The starting design is a nanobody that sits against a helix and neighbouring loops of its target, a metal-dependent protease of the PAD1/JAB1 superfamily from Nitrososphaerota, or possibly one domain of it. All structures and changes in binding described here are predicted, not measured.

Target sequence: MNILVLGGNTRELLSSHAAASEPHESCALLFGDEQEDRTVVREVYPARNADESPVSFSISPEELIRGYVKAGEMGLDVVGIFHSHPSSEAAPSGKDRQYMITNPVPWLIYSGIDGSFRAYILDGDIAEIRVC

Starting nanobody: QVQLVETGGGLVQAGGSLRLSCATSGFTIIYIPMGWYRQAPGKERELVASINKHGSTNYADSVKGRFTISRDNAKNTISLEMNSLKPDDTAVYYCNINRLLKDDEPNWGQGTQVTVSS

This is the structural model for those sequences.
Amino acid sequence: MNILVLGGNTRELLSSHAAASEPHESCALLFGDEQEDRTVVREVYPARNADESPVSFSISPEELIRGYVKAGEMGLDVVGIFHSHPSSEAAPSGKDRQYMITNPVPWLIYSGIDGSFRAYILDGDIAEIRVC
Amino acid sequence: QVQLVETGGGLVQAGGSLRLSCATSGFTIIYIPMGWYRQAPGKERELVASINKHGSTNYADSVKGRFTISRDNAKNTISLEMNSLKPDDTAVYYCNINRLLKDDEPNWGQGTQVTVSS
Repeated sequence: MNILVLGGNTRELLSSHAAASEPHESCALLFGDEQEDRTVVREVYPARNADESPVSFSISPEELIRGYVKAGEMGLDVVGIFHSHPSSEAAPSGKDRQYMITNPVPWLIYSGIDGSFRAYILDGDIAEIRVC
Repeated sequence: QVQLVETGGGLVQAGGSLRLSCATSGFTIIYIPMGWYRQAPGKERELVASINKHGSTNYADSVKGRFTISRDNAKNTISLEMNSLKPDDTAVYYCNINRLLKDDEPNWGQGTQVTVSS
């Protein structure tokens, strides 16, 4: 898998969610489908950052369960995880790496300082993938 | 409330087999990726095996070919069949959902002890 496709108004939804959450990191689950050479995001499920922190995020187990159930009821998978960095670049931190080890889906990161979206996977090591 | 109850651990000789079971309540696992984790004394909890809602599995390199994770959505349970056990497999084994978990999450169960003697 080497491409993450953001369908519809996904970018606008995520950037608005990030802005509304500032100064805290925002987070969301990305619902969609995995295809042969790409992952297609079709819906955004915004989540509450249980850490309430500008430098870390977490999603409660209860909210994760609700998100997975919602995706399944829509006939979609949870295909990615989004979070924002209000004051730093769109690159995974050391803390993000720990989560990526147990969550090997694409990680989409938004930077509040330059407005960029970047995506990463853990394939032996952290690798940036293309966002379309 | 979310509850996870692990059973099936015990003392076994190296080369032996055990089957662990995880009963879940407070939610249905049908759409949820599930995992088995283990924690040896003085070490961090590590993911051992995972299974997604479609039945696709992943395993840690240290257990690949020896352990098999399975799910029974109708019984709301997951299992871990462990064969060719080694002393290095000695740990407390836990089940949980397999996404965005922290070590201090309140929904971890008590786990089930697996002890492999030589």

Numbering runs sequentially along each chain, without an antibody scheme. In CDR1, Phe27, Tyr31, Ile32 and Pro33 rest on the target helix bearing Ile65, Tyr68, Val69 and Gly72. In CDR2, Lys53 and His54 engage target Asp77. CDR3 places Leu100 in a largely hydrophobic pocket formed by target Phe57, Ile59, Leu64, Ile81, Tyr99, Asn103 and Trp107. Each step makes two replacements in the best design so far and is compared with it.

## Step 1: Positions 33 and 54

With proline 33 to methionine and histidine 54 to arginine, the nanobody is predicted to bind far worse. Pro33 originally lies against target Tyr68, and His54 hydrogen-bonds to target Asp77. The variant has no reliable pose, so its contacts cannot explain the loss.

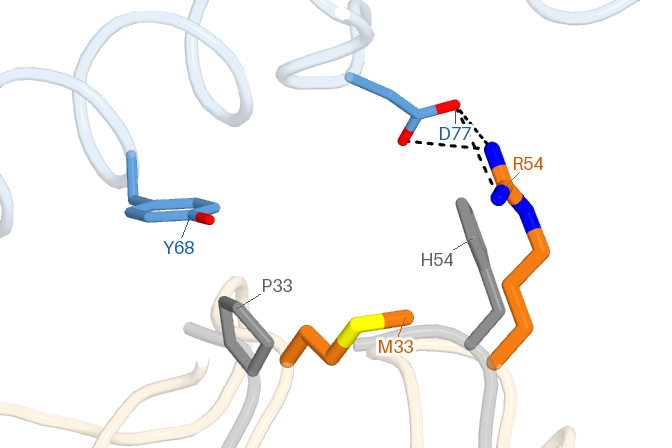
Proline 33 to methionine and histidine 54 to arginine near target Tyr68 and Asp77, with old side chains gray, new ones orange and target residues blue. In every panel, a dashed line is a polar contact in that particular model; the text goes by what most predictions agree on, which may be fewer bonds.

## Step 2: Positions 31 and 33

Tyrosine 31 to serine with proline 33 to isoleucine greatly reduces predicted binding. Again the complex cannot be modelled with confidence. Serine lacks the ring that covers target Val69 and Gly72, and isoleucine lacks proline's backbone constraint, so either could contribute.

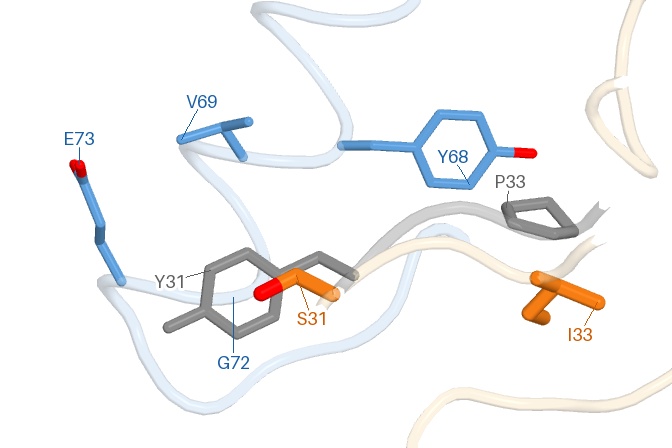
Tyrosine 31 to serine and proline 33 to isoleucine near target Tyr68, Val69, Gly72 and Glu73.

## Step 3: Positions 33 and 101

After proline 33 to leucine and leucine 101 to isoleucine, computed affinity is diminished. Leu33 keeps target Tyr68 and adds Pro104, while position 101 trades a glancing contact with target Tyr99 for packing on Pro61. However, the nanobody's Leu100 loses its backbone hydrogen bond to target Asn103, suggesting that CDR3 is less well seated.

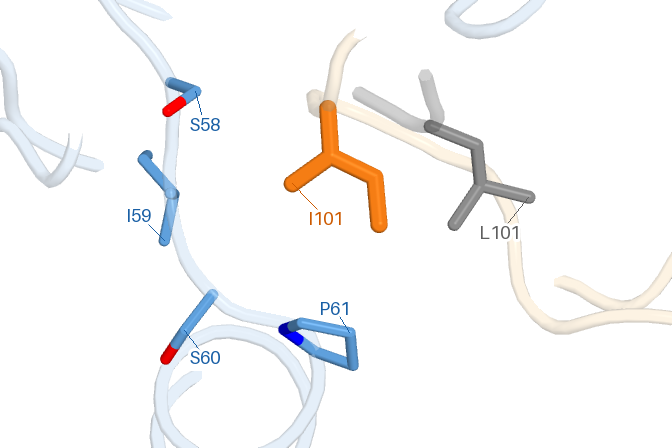
Leucine 101 to isoleucine beside target Ser58 to Pro61, with the old binder laid onto the new pose.

## Step 4: Positions 33 and 100

Proline 33 to tyrosine with leucine 100 to histidine counts as a large predicted loss. No dependable pose emerges. Polar histidine may suit the pocket poorly, but the bulky ring introduced where Pro33 meets target Tyr68 is an equally plausible cause.

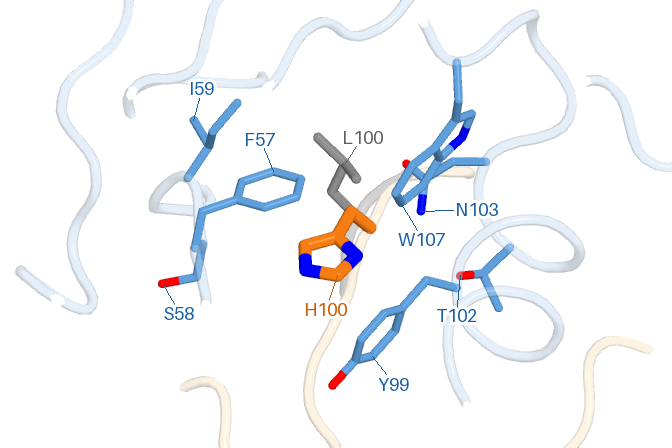
Leucine 100 to histidine among target Phe57, Ile59, Tyr99, Asn103 and Trp107.

## Step 5: Positions 31 and 100

The variant with tyrosine 31 to asparagine and leucine 100 to methionine is expected to bind worse. Asn31 only grazes the helix that tyrosine covered. Met100 retains the pocket's aromatic residues and Ile81 but loses target Ile59, Leu64 and Asn103, and the bond from His54 to target Asp77 also disappears. Thinner packing at both sites may account for the decline.

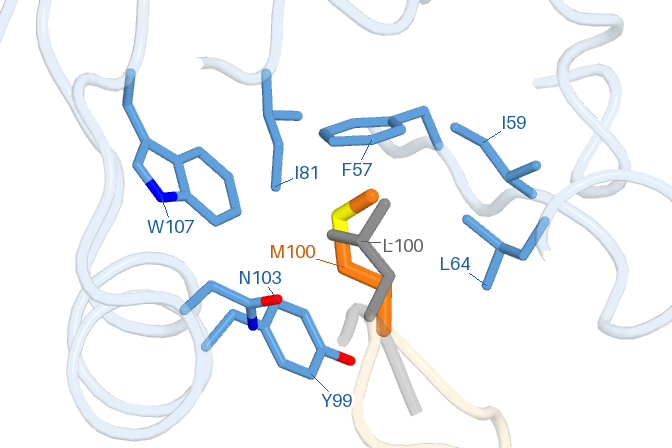
Leucine 100 to methionine among target Phe57, Ile59, Leu64, Ile81, Tyr99 and Trp107.

## Step 6: Positions 99 and 102

Arginine 99 to asparagine with lysine 102 to arginine does essentially nothing to predicted binding. Arg102 preserves lysine's salt bridge to target Asp51. Asn99 gives up arginine's hydrogen bond and packing with target Tyr68, which suggests that these are dispensable.

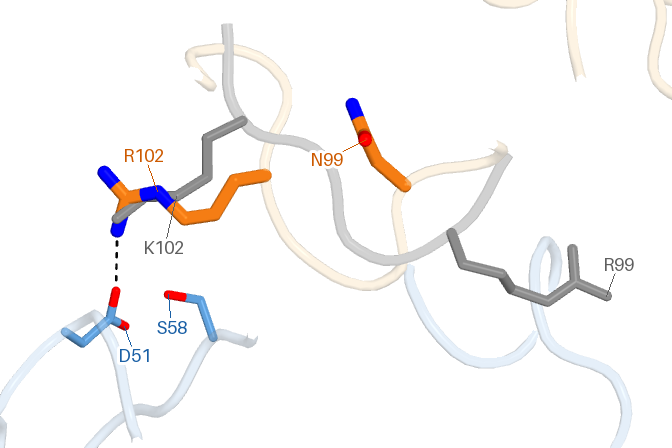
Arginine 99 to asparagine and lysine 102 to arginine, with target Asp51 and Ser58 drawn and the old binder laid onto the new pose.

## Step 7: Positions 27 and 33

Modelled affinity falls with phenylalanine 27 to tryptophan and proline 33 to tryptophan. Trp27 still rests on target Ile65, but Trp33 finds no lasting partner. The nanobody's Lys53 and His54 also lose their hydrogen bonds to target Leu76 and Asp77, as though the added bulk disturbs neighbouring CDR2.

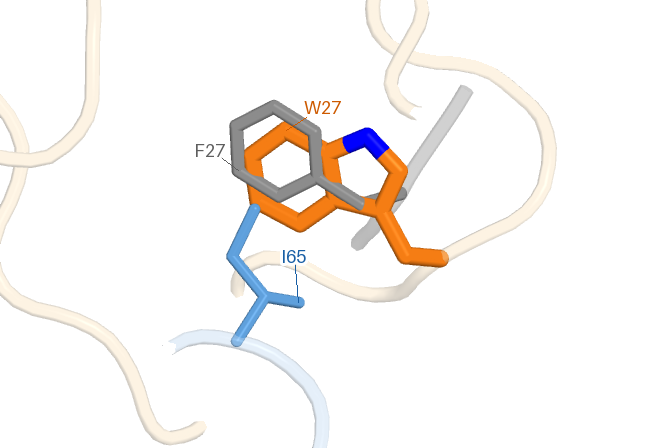
Phenylalanine 27 to tryptophan against target Ile65.

## Step 8: Positions 31 and 32

Tyrosine 31 to arginine with isoleucine 32 to alanine is neutral in the prediction. The pose shifts: Arg31 leaves target Val69 and Gly72 for a salt bridge with Asp77, and position 32 moves from target Ile65 to Tyr68. The nanobody's Lys53 and His54 release Asp77, with Lys53 turning to target Glu34 and the Val78 backbone. The new polar contacts appear to offset those lost.

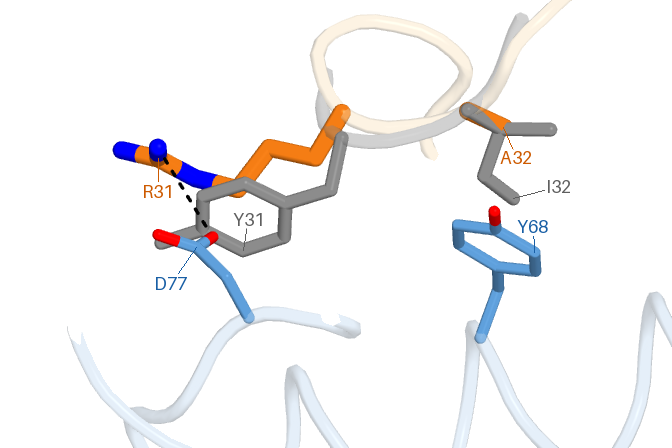
Tyrosine 31 to arginine and isoleucine 32 to alanine near target Tyr68 and Asp77, with the old binder laid onto the new pose.

## Step 9: Positions 31 and 98

Given tyrosine 31 to phenylalanine and asparagine 98 to lysine, the nanobody is predicted to bind worse. Phe31 keeps tyrosine's contacts. Lys98 packs on target Pro104, where asparagine only brushed nearby residues, but it gains no charge partner, and the nanobody's Leu100 loses target Trp107. The lysine is therefore the likelier cause.

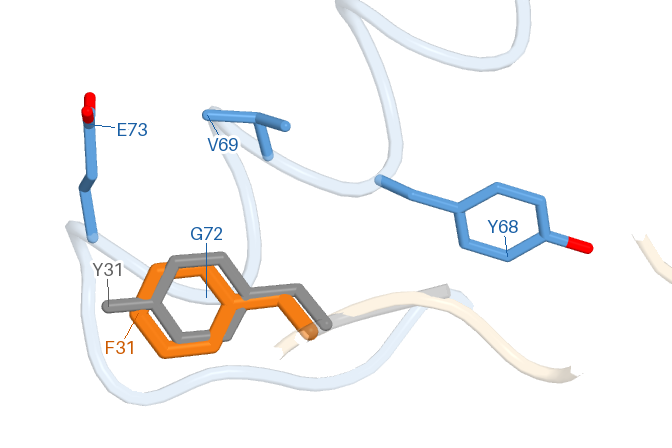
Tyrosine 31 to phenylalanine beside target Tyr68, Val69, Gly72 and Glu73.

## Step 10: Positions 53 and 99

Lysine 53 to serine with arginine 99 to leucine leaves expected binding about the same. Ser53 loses the salt bridge to target Asp77 and the hydrogen bond to the Leu76 backbone. Leu99 exchanges arginine's contacts for nonpolar packing on target Leu64 and Tyr68. Either that packing compensates, or the lysine contributes little. The starting design remains the best so far.

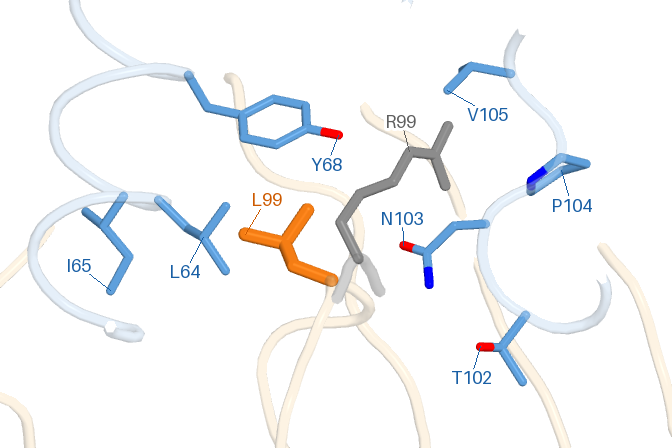
Arginine 99 to leucine near target Leu64, Ile65, Tyr68 and Asn103.

## Step 11: Positions 98 and 102

With asparagine 98 to leucine and lysine 102 to isoleucine, predicted affinity improves, and both replacements are carried forward. Leu98, like asparagine, touches the target only lightly. Ile102 abandons the salt bridge to target Asp51 and packs on target Thr102, while the nanobody's Leu100 and Leu101 gain packing on target Ser58 and Tyr99, respectively. A more hydrophobic CDR3 seems to outweigh the lost charge pair, although neither replacement can be credited alone.

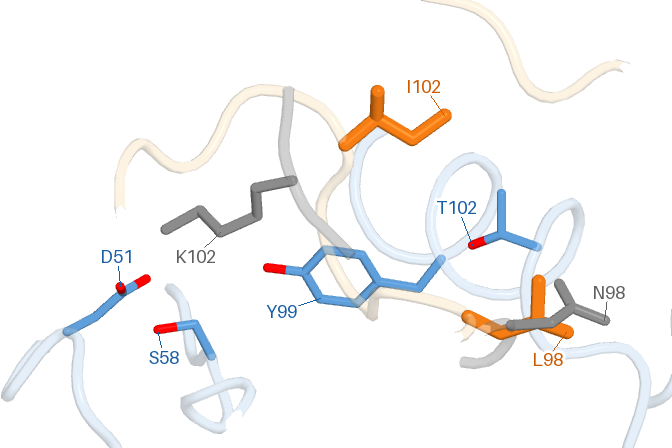
Asparagine 98 to leucine and lysine 102 to isoleucine, with target Asp51, Ser58, Tyr99 and Thr102.

## Step 12: Positions 31 and 56

Tyrosine 31 to phenylalanine with serine 56 to isoleucine ranks as computationally neutral. Position 56 stays clear of the target with either residue. Phe31 again covers target Val69 and Gly72, so the hydroxyl appears unnecessary, which supports suspicion of the lysine in step 9.

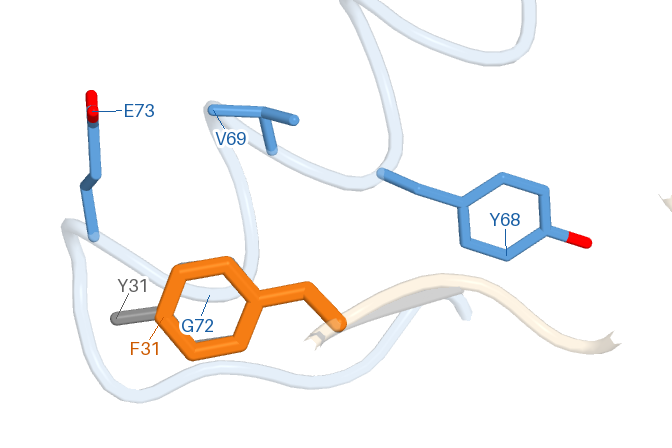
Tyrosine 31 to phenylalanine against the target helix at Tyr68, Val69, Gly72 and Glu73.

## Step 13: Positions 32 and 98

The variant with isoleucine 32 to leucine and leucine 98 to isoleucine is predicted to bind about equally well. Leu32 keeps target Ile65 and adds Tyr68, while position 98 remains in slight contact with target Leu64 and Thr102. Neither site seems sensitive to the branching of these isomers.

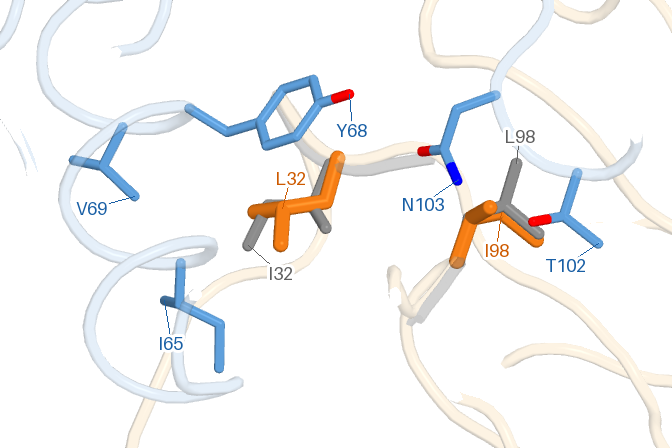
Isoleucine 32 to leucine and leucine 98 to isoleucine near target Ile65, Tyr68, Thr102 and Asn103.

## Step 14: Positions 54 and 100

Histidine 54 to arginine with leucine 100 to arginine improves modelled binding, giving a new best design so far. Arg54 turns histidine's hydrogen bond with target Asp77 into a salt bridge; its presence here suggests that Met33 was the problem in step 1. Arg100 gives up leucine's pocket packing, and its backbone bonds to target Thr102 and Asn103. The nanobody's Leu101 gains a main-chain hydrogen bond with target Ile59. CDR3 thus appears to shift register, so the gain need not reflect any preference for arginine at 100.

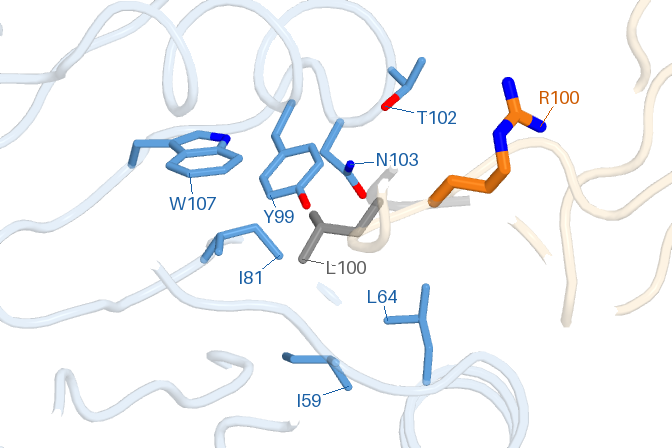
Leucine 100 to arginine near target Ile59, Tyr99, Thr102, Asn103 and Trp107.

## Step 15: Positions 99 and 100

Computed affinity rises with arginine 99 to proline and arginine 100 to isoleucine, and both are kept. Pro99 retains packing on target Tyr68 but loses Asn103. Ile100 makes the same backbone bonds as arginine, so these do not require its charge. The nanobody's Leu98 gains packing and a backbone bond with target Thr102, and Ile97 regains target Pro61. Proline may stiffen the loop in a favorable shape, though its effect is not isolated.

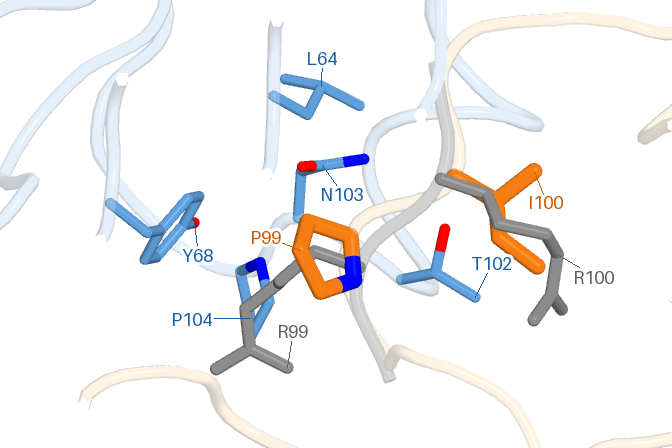
Arginine 99 to proline and arginine 100 to isoleucine near target Leu64, Tyr68, Thr102 and Asn103.

## Step 16: Positions 33 and 103

Proline 33 to isoleucine with aspartate 103 to tryptophan is a severe predicted loss. Ile33 still meets target Tyr68. Trp103 packs on target Lys95 and Gln98 but forfeits aspartate's salt bridge to Lys95 and hydrogen bonds to target Tyr99. Backbone bonds from the nanobody's Leu98 to target Thr102 and from Ile100 to target Asn103 also vanish. This broken network could explain the decline, but so could the loss of Pro33.

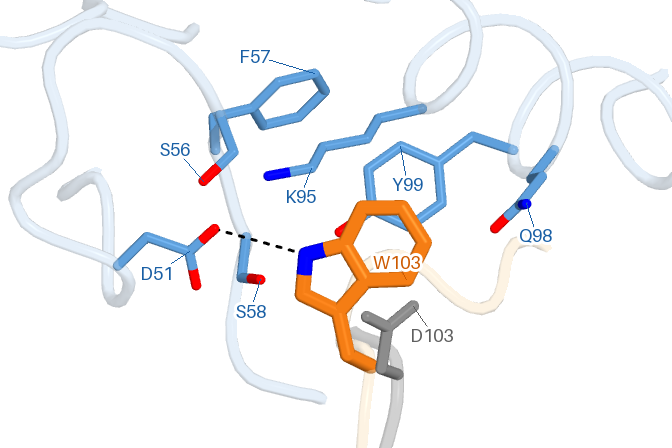
Aspartate 103 to tryptophan near target Lys95, Gln98 and Tyr99.

## The resulting interface

The best design overall comes from step 15 and carries Arg54, Leu98, Pro99, Ile100 and Ile102. It has a confidently modelled interface and is predicted to bind far better than the start. Leu101 now fills the pocket first occupied by Leu100, consistent with a shift in register.

Final nanobody: QVQLVETGGGLVQAGGSLRLSCATSGFTIIYIPMGWYRQAPGKERELVASINKRGSTNYADSVKGRFTISRDNAKNTISLEMNSLKPDDTAVYYCNILPILIDDEPNWGQGTQVTVSS

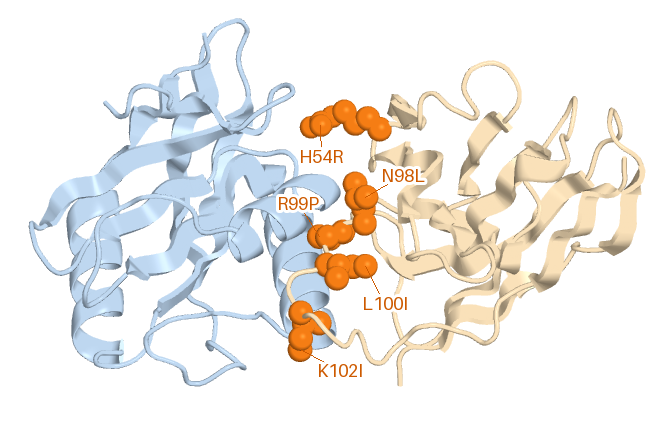
The final complex, with the target pale blue, the binder pale orange and side chains that differ from the start as orange spheres.

The predictions favor a leucine in the target pocket around Phe57, Ile59, Tyr99 and Trp107, supplied here by position 101. Around it they favor a nonpolar CDR3 stretch from 97 to 102, with proline at 99 and backbone hydrogen bonds to target Ile59, Thr102 and Asn103. Charges fit where they have partners: nanobody Asp103 with target Lys95, and nanobody Arg54 and Lys53 with target Asp77. Along the target helix, the favored arrangement has hydrophobic residues at 27 and 32 on Ile65, an aromatic ring at 31 over Val69 and Gly72, and Pro33 against Tyr68.

The clearest change to avoid is replacing Pro33, since every such variant is predicted to bind worse, although always with a second replacement. More tentatively, the predictions disfavor small polar residues at 31, lysine at 98, tryptophan at 103, and histidine or methionine in place of the pocket leucine.